Nanobody design review: antitoxin YxxD

Target, antitoxin YxxD from Bacillota (possibly a single domain of the protein): MEVGYGFLKSKVDNINRIMDPESVLDFRLRQYDFEFYPDIEIYNQFEDDKLVFFEANEVALLSIGFAAENKGKIYYYDKEIAPNLVEFLERLMEDDTFYYDLI

Starting nanobody, a VHH of 120 residues: QVQLQESGGGLVQAGGSLRLSCAASGSLDLILRMGWYRQAPGKQRELVAAIDILDNTDYANSVKGRFTISRDNAANTVYLQMNSLKPEDTAVYYCNVFLLGGDINTYDYWGQGTQVTVSS

Predicted structure:
């Protein structure tokens, strides 16, 4: 599967944005577009071993693990919603609400 | 495609120092974590030290206080300063890079390894 940064299709008006590297870093550093992002501080407690990379909908941002024990896993807060990015994207393309039961 | 160039290994007497370098090149989009693992003959590969995109560091207990990991983001290079070396540190040291690629997939890359030998 080949995808890039940007917006994926949604059947339910989700945002489904894969953030480019600059946006990922700006989010983590609370810079520019993310300096005053609503409720961004909620993510502070989850960012020691995960990096926000995906805007799912108006309220949900998803992250990817980078520590030894969680490398590549996809999360909402500290809840694992997919075991890796490929499976996350495959499930998302089939049904972009697949993780709603998990969050 | 990513290439890793390791350097800095060799033979050193106990109590001595070495500095390992690993330069990453190619399609590097977003490097999430870099580090060093080591493997002695007949043993499993073990983490030595790692540094992530936020500069958080992780060290094996056996090297804490003696080894220091650092990185140069502009050169996409990670360094391992190894001080107070002991014969038990003798191993092949492998550079490891975990990254998020431009095809939005994750990759684990490994170097070919560099030998470190600490004589008594």

The site includes the target's N-terminal stretch from M1 to Y5, helical residues P21, V24, L25, R28, L85, V86 and L89, and strand residues I18, L51, I64, G65 and G72. Loops add D48, the run from F66 to E69, and K71. Both chains are numbered sequentially, without an antibody numbering scheme.

All structures here are predicted, and every effect comes from a computed assessment of the interface, not from measurement. Each candidate is made from, and compared with, the template, meaning the best design up to that point. The first template is the starting nanobody, which cannot be placed on the target with confidence.

1. The first candidate carries I104F and N105H in CDR3, and it underperforms the starting design in silico. Both mutations put rings into the loop, replacing a branched aliphatic side chain and a small amide. Neither design has a dependable position on the target, so contacts cannot explain the difference. The template is unchanged.

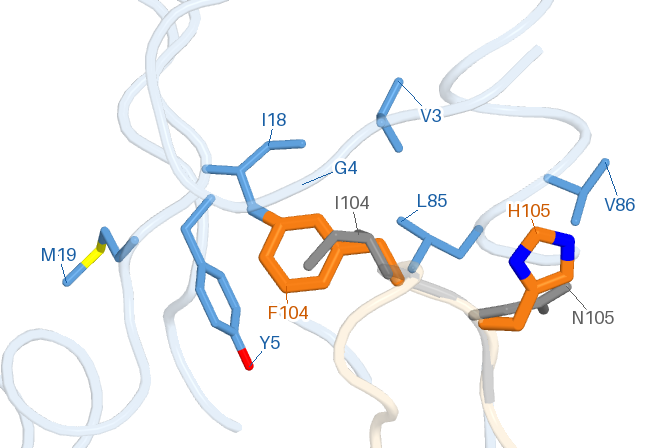
Binder mutations I104F and N105H near target V3, Y5, I18, L85 and V86, with old side chains in gray, new ones in orange and target residues in blue. The close-ups each come from a single predicted structure, whose polar contacts are dashed; only those that persist from model to model count as bonds in the text.

2. With L54A in CDR2 and D103S in CDR3, predicted affinity is higher. A defined complex now emerges, in which binder A54 rests against target F66 and binder S103 against target E2. A methyl group may fit beside the phenyl ring more easily than leucine does, and serine removes a negative charge that would lie near a glutamate. Either could account for the gain, and the two are not separated here. Both mutations enter the template.

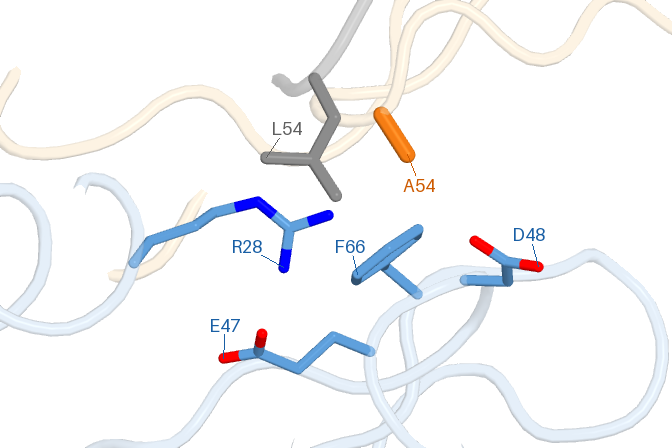
Binder mutation L54A with target R28, E47, D48 and F66.

3. D108W, in CDR3, is expected to reduce affinity sharply. In the template, binder D108 forms a salt bridge with target K71. Tryptophan removes the negative charge and adds a large ring system, and the candidate no longer settles into a reliable position. Loss of the charge pair is a likely cause, although bulk may contribute. D108 stays.

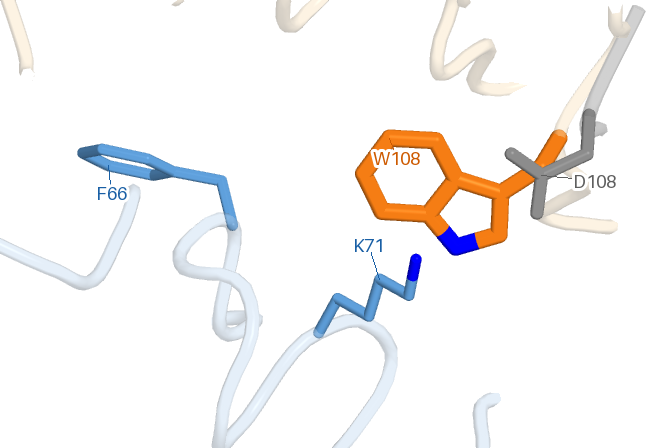
Binder mutation D108W with target F66 and K71.

4. The next candidate, D108Y, underperforms by a wide margin in silico. The salt bridge to target K71 is again given up, and the placement of the nanobody becomes uncertain. Tyrosine is smaller than tryptophan and has a hydroxyl, but that appears to be no substitute for a carboxylate beside the lysine. Since both replacements are aromatic, charge and size remain entangled as explanations. The template keeps its aspartate.

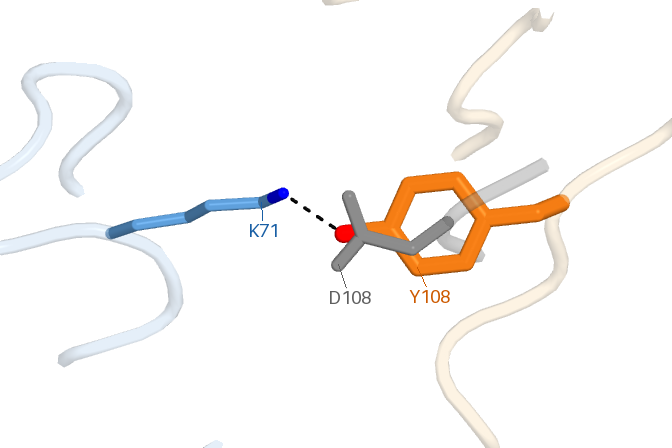
Binder mutation D108Y with target K71.

5. Combining A54E in CDR2 with F98L and I104Y in CDR3 makes predicted affinity much lower. In the template, binder A54 touches target F66, binder F98 lies against target K71, and binder I104 meets target Y5 and I18. The candidate disturbs all of these by adding a charge, removing a ring and enlarging an aliphatic residue. No trustworthy complex results, and the loss cannot be assigned to any one mutation. None is kept.

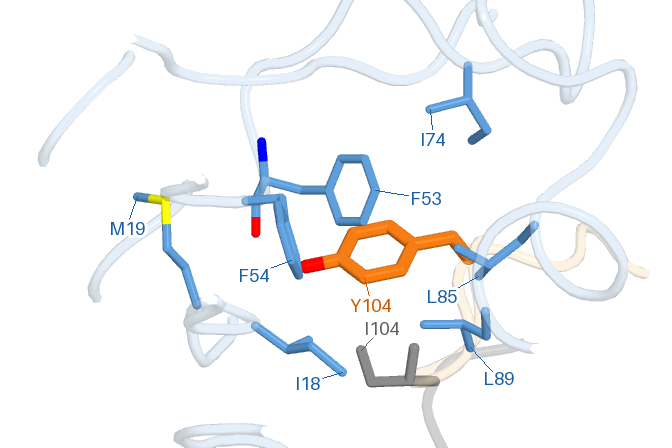
Binder mutation I104Y, laid onto the template's pose, with target I18, M19, F53, L85 and L89.

6. The CDR3 pair L100G and I104Y is expected to reduce affinity greatly. Binder L100 only grazes target L85 in the template, while binder I104 sits against target Y5 and I18. The candidate has no well-defined binding position. Glycine could loosen the loop, and tyrosine could be too large or too polar for the space that isoleucine occupies. I104Y is shared with candidate 5, which casts suspicion on it without isolating it. Both mutations are dropped.

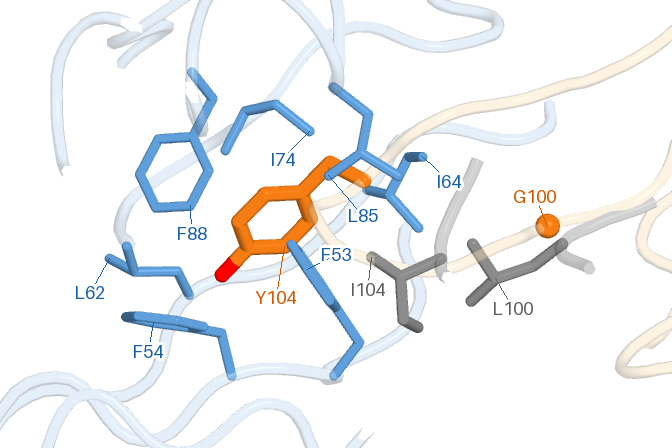
Binder mutations I104Y and L100G, laid onto the template's pose, with target F53, L62, I64, L85 and F88.

7. On its own, F98G in CDR3 gives far lower predicted affinity. The ring of binder F98 lies against target K71, whose long hydrocarbon stem can cover an aromatic face. Glycine takes that surface away and makes the backbone more flexible, and the predicted complex loses its definition. This single mutation shows that F98 matters, probably for packing and perhaps also for the shape of the loop. It remains in the template.

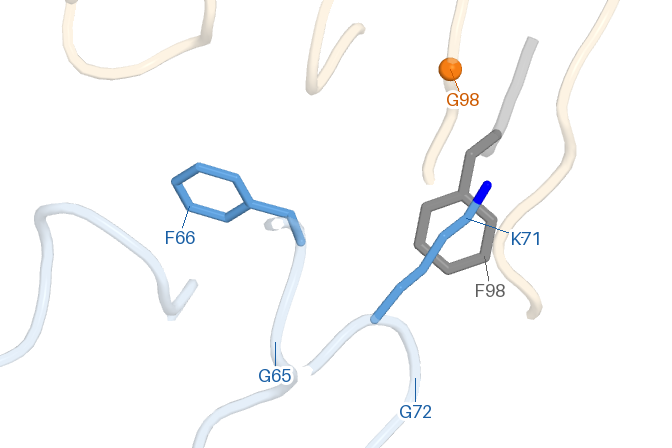
Binder mutation F98G with target G65, F66, K71 and G72.

8. N105Y in CDR3 leaves predicted affinity essentially unchanged. Binder N105 makes only light contact with target L85 and V86. The tyrosine reaches target M1, E2 and V86 and hydrogen bonds to the backbone of M1 and E2. The contacts do not explain why this richer interface brings no gain, though a chain end may be too mobile to reward them. The template retains N105.

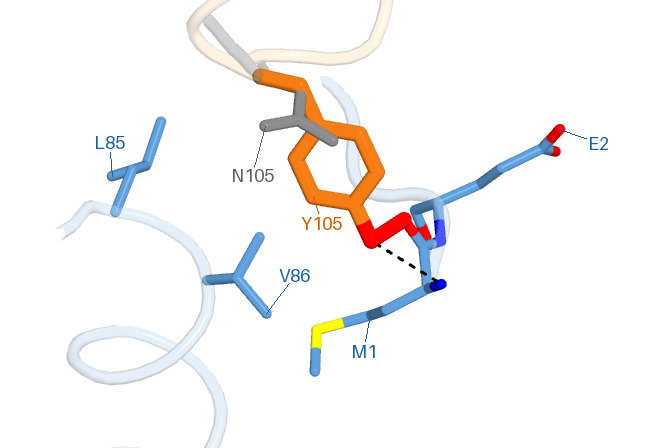
Binder mutation N105Y with target M1, E2, L85 and V86.

9. The CDR2 mutation I53M outperforms the template in silico. Binder I53 contacts target F66, and methionine preserves that contact while extending to target L51. Its longer, unbranched side chain plausibly follows this hydrophobic surface better than isoleucine, which branches close to the backbone. The gain belongs to this one mutation, and M53 joins the template.

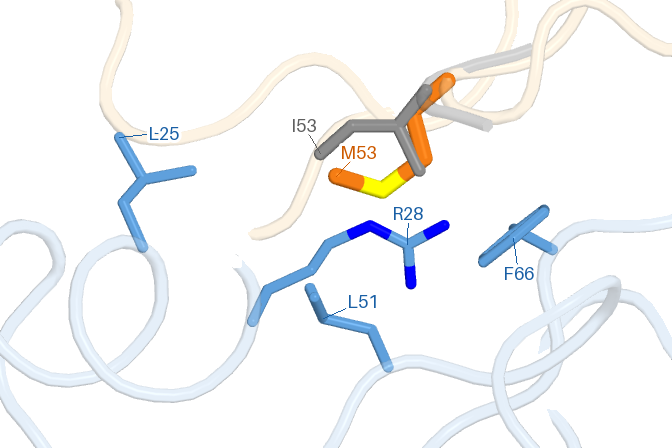
Binder mutation I53M with target L25, R28, L51 and F66.

10. Predicted affinity is lower with R33N in CDR1 and D52M in CDR2. Binder residue 33 trades contact with target A68 for a hydrogen bond to the backbone of target F66, and binder M52 touches target A67 as well as F66. Elsewhere, binder L47 reaches target A68 and binder N96 hydrogen bonds to target K71, but binder D58 comes close to the like-charged target E69. Binder D29 loses its hydrogen bond to target Y5, and both D29 and L30 leave target P21. The nanobody seems to shift, giving up more than it gains. The template stands.

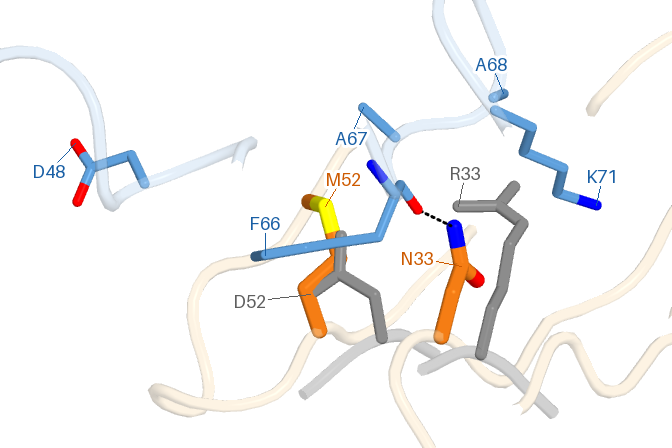
Binder mutations R33N and D52M with target D48, F66, A67, A68 and K71.

11. A candidate with D52M in CDR2 and N105Y in CDR3 underperforms severely in silico. The template has binder D52 against target F66 and binder N105 brushing target M1, L85 and V86, whereas the candidate cannot be positioned with any certainty. N105Y is neutral on the earlier template, and D52M appears in both this loss and the previous one, so the methionine is the likelier culprit. A short polar residue may suit position 52 better. Neither mutation is adopted.

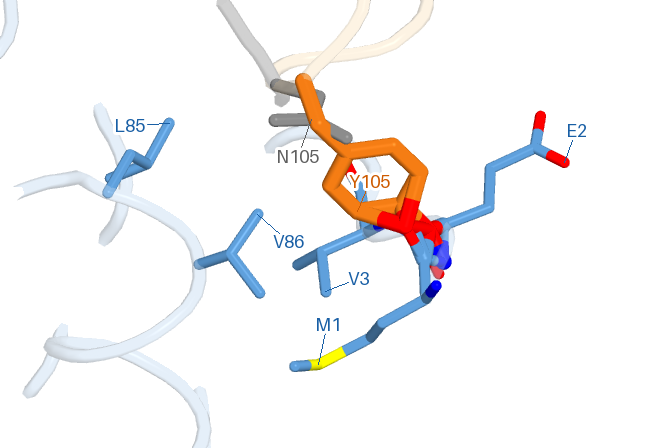
Binder mutation N105Y with target M1, E2, V3, L85 and V86.

12. Together, R33N in CDR1 and G102R and T106D in CDR3 are expected to enhance affinity. Binder N33 gives up the arginine's contact with target A68, hydrogen bonds to the backbone of target F66 and lies against target K71. Removing a positive charge near that lysine may help. Binder R102 only skims target V3, G4 and Y5, much as the glycine skims V3 and Y5, and binder D106 loses the threonine's contact with target L85.

Binder D52 and D58 gain target A67 and A68, respectively, with D58 again near target E69. Binder D29 loses its bond to target Y5, and binder L30 leaves target P21 and L25. Several of these shifts also occur in candidate 10, so they are unlikely to explain that loss by themselves. N33 makes the clearest new interaction, but its share is not isolated. All three mutations pass into the template.

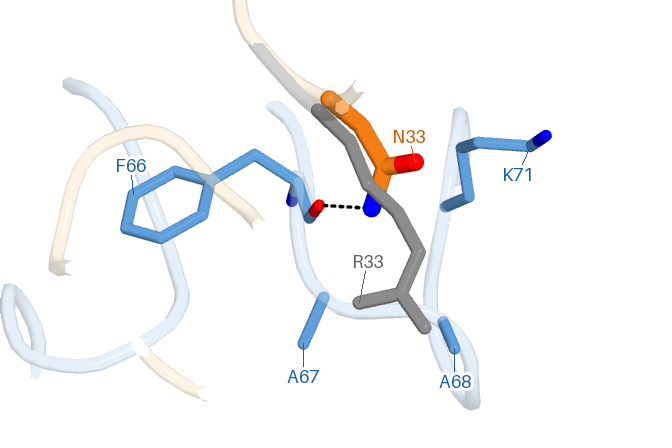
Binder mutation R33N with target F66, A67, A68 and K71.

13. A54E in CDR2, paired with N105Y in CDR3, lowers predicted affinity. Binder E54 stays against target F66 and adds a salt bridge to target R28. Binder Y105 touches target M1, E2 and V86 but lacks the asparagine's hydrogen bond to the M1 backbone. Binder L30 regains target L25, while binder D52 loses target A67 and binder N56 loses its hydrogen bond to the backbone of target D48. The new salt bridge may come at the cost of displacing the rest of CDR2. The template keeps A54 and N105.

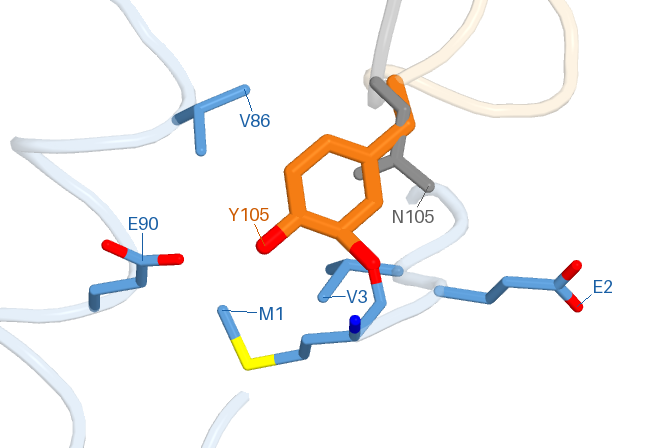
Binder mutation N105Y with target M1, E2, V3, V86 and E90.

14. The single mutation N96V, at the base of CDR3, is expected to reduce affinity drastically. Binder N96 hydrogen bonds to target K71, which a valine side chain cannot do, and the candidate has no reliable placement. A nonpolar group here probably leaves the lysine's charged tip short of a partner. N96 is retained.

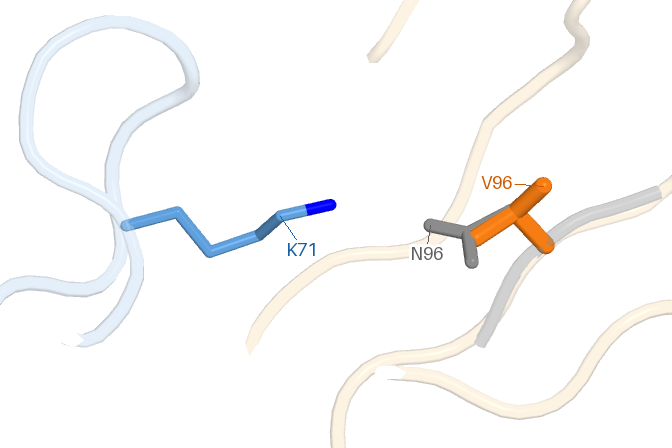
Binder mutation N96V, laid onto the template's pose, with target K71.

15. With A54E in CDR2 and I104Y in CDR3, the design underperforms in silico. Binder E54 again pairs with target R28 and touches F66. Binder Y104 keeps the main-chain hydrogen bond to target V3 and the contacts with I18 and L85, but lies against Y5 in place of V3. Binder L30, R102 and N105 gain contacts with target L25, Y5 and M1, respectively. As in candidate 13, binder D52 and N56 lose their hold on target A67 and D48. That repetition points toward E54 disturbing CDR2, though Y104 may also contribute. Neither is carried forward.

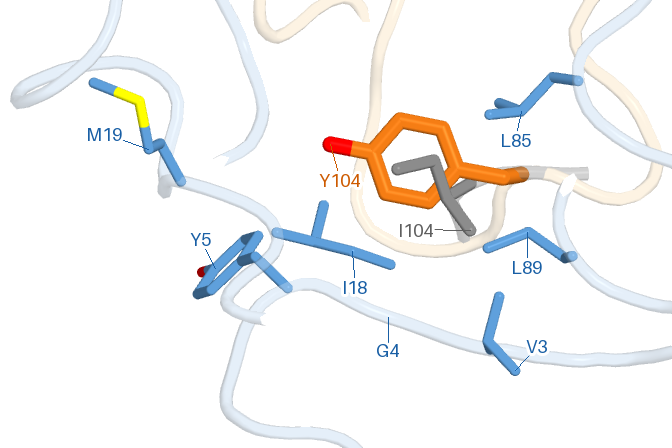
Binder mutation I104Y with target V3, G4, Y5, I18, L85 and L89.

16. S103K and I104V, both in CDR3, perform on a par with the template in silico. Binder K103 forms a salt bridge with target E2, which the serine only brushes. Binder V104 preserves the main-chain bond to target V3 and the contacts with V3, I18 and L85, and also touches L89. An exposed salt bridge may be worth little, or a gain from one mutation may offset a loss from the other. The template does not change.

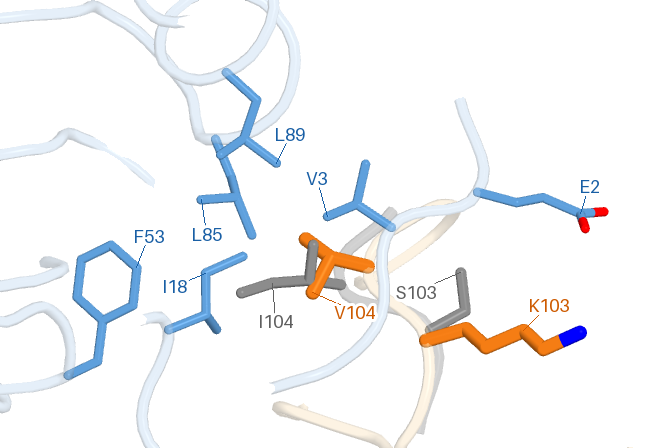
Binder mutations I104V and S103K with target E2, V3, I18, L85 and L89.

17. Predicted affinity rises with I104L and N105Y in CDR3. Binder L104 loses the main-chain bond to target V3 but spreads over more surface, adding target G4, Y5 and L89 to V3, I18 and L85. Binder Y105 lies against target E2, V3 and V86, and its backbone partner for hydrogen bonding is V3, where the asparagine's is M1. Leucine branches farther from the backbone than isoleucine and may fill this hydrophobic patch better. Because N105Y alone brings no gain in candidate 8, the leucine or the pairing is the likely source. Both become part of the template.

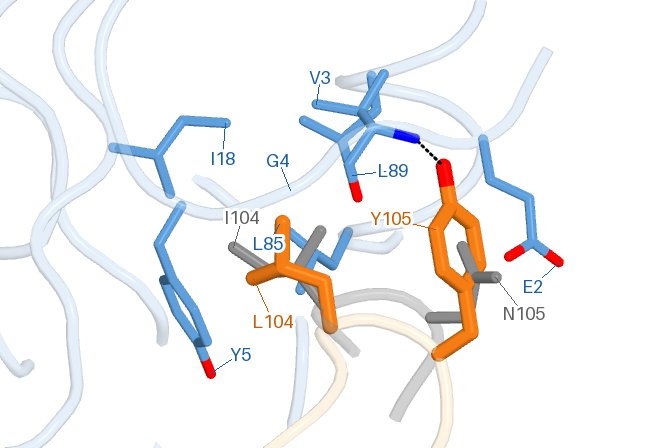
Binder mutations I104L and N105Y with target E2, V3, G4, Y5, I18, L85 and L89.

18. Y105P in CDR3 is expected to reduce affinity. Of the tyrosine's contacts, proline keeps only target V86, losing E2, V3 and the hydrogen bond to the V3 backbone. Binder Y107 gains target L85, but binder L104 slips away from target G4 and L89. Proline has no hydrogen bond donor and restricts the backbone, which probably also unseats the neighboring leucine. Y105 stays.

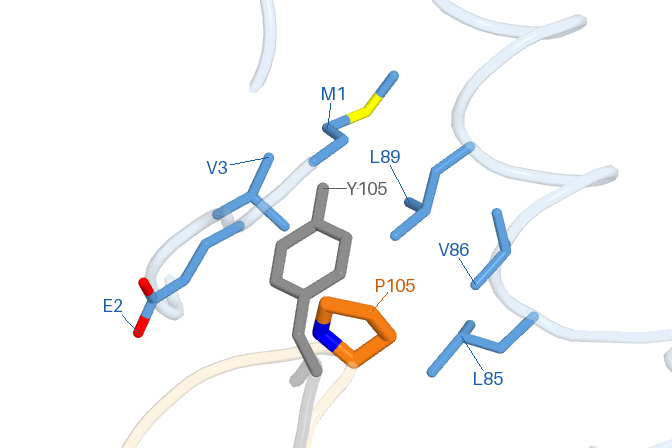
Binder mutation Y105P with target M1, E2, V3, L85, V86 and L89.

19. The combination of M53L in CDR2 with S103D and Y105S in CDR3 falls far below the template in predicted affinity. Binder L53 keeps target L51 and F66 and adds R28. Binder D103 lightly touches target M1, E2 and V3, where the serine only brushes Y5, bringing an acid close to a glutamate. Binder S105 hydrogen bonds to the backbone of target M1 but loses the tyrosine's packing and its bond to V3. Binder R102 gains target Y5, and binder L104 recovers its main-chain bond to target V3 while losing Y5. Binder L100 leaves target V24. Charge repulsion and lost packing in CDR3 are plausible causes, but no mutation is isolated and none is kept.

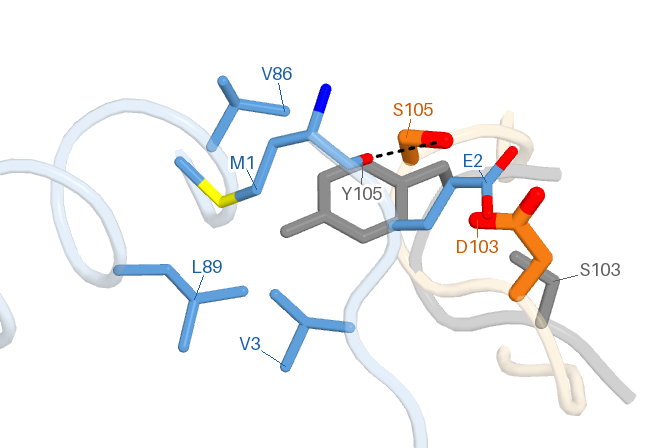
Binder mutations Y105S and S103D with target M1, E2, V3, V86 and L89.

The best design overall is candidate 17, which carries R33N, I53M, L54A, G102R, D103S, I104L, N105Y and T106D. It far outperforms the starting nanobody in silico, and its interface is predicted with confidence.

Final sequence: QVQLQESGGGLVQAGGSLRLSCAASGSLDLILNMGWYRQAPGKQRELVAAIDMADNTDYANSVKGRFTISRDNAANTVYLQMNSLKPEDTAVYYCNVFLLGRSLYDYDYWGQGTQVTVSS

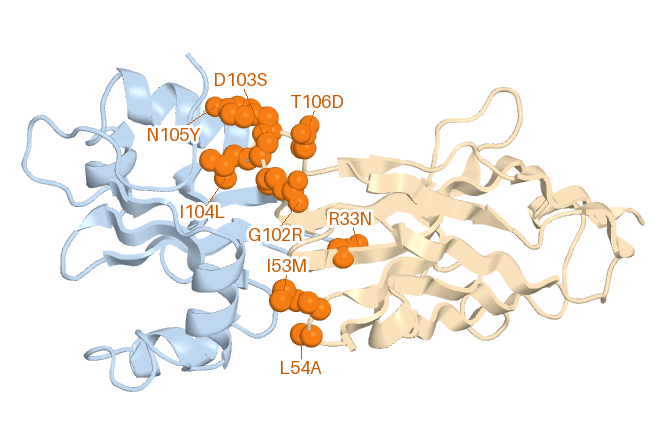
The whole final complex, with the target in pale blue, the binder in pale orange and the side chains that differ from the start as orange spheres.

The predictions favor a binder that surrounds target K71 with both polar and aromatic partners. Binder N96 and framework Y37 hydrogen bond to the lysine, while binder F98 covers it along with target I64 and G72. Binder N33 sits alongside and bonds to the backbone of target F66. Valine at 96, glycine at 98 and aromatic residues at 108 each carry a large predicted cost. Aspartate is the favored choice at 108, although its early salt bridge to K71 is not among the final contacts.

Around target L51 and F66, the predictions favor binder L32 with a flexible hydrophobic methionine at 53, a small alanine at 54 and the original aspartate at 52. This arrangement leaves binder N56 bonded to the backbone of target D48. Every candidate with M52 or E54 underperforms in silico, always alongside other mutations, even when E54 forms a salt bridge to target R28.

On the patch formed by target V3, Y5, I18, L85 and L89, the predictions favor an aliphatic residue at binder position 104, with L104 beside Y105 the best pairing tried. Binder Y105 and Y107 cover target V86, while binder L100 meets target V24 and the backbone of binder G101 bonds to target Y5. Aromatic residues at 104 and an acid at 103, near target E2, are best avoided on the evidence of combined mutations, and proline at 105 is disfavored by itself. Throughout, an added salt bridge or hydrogen bond is no guarantee of higher predicted affinity, so a mutation should also be judged by the neighboring contacts it preserves.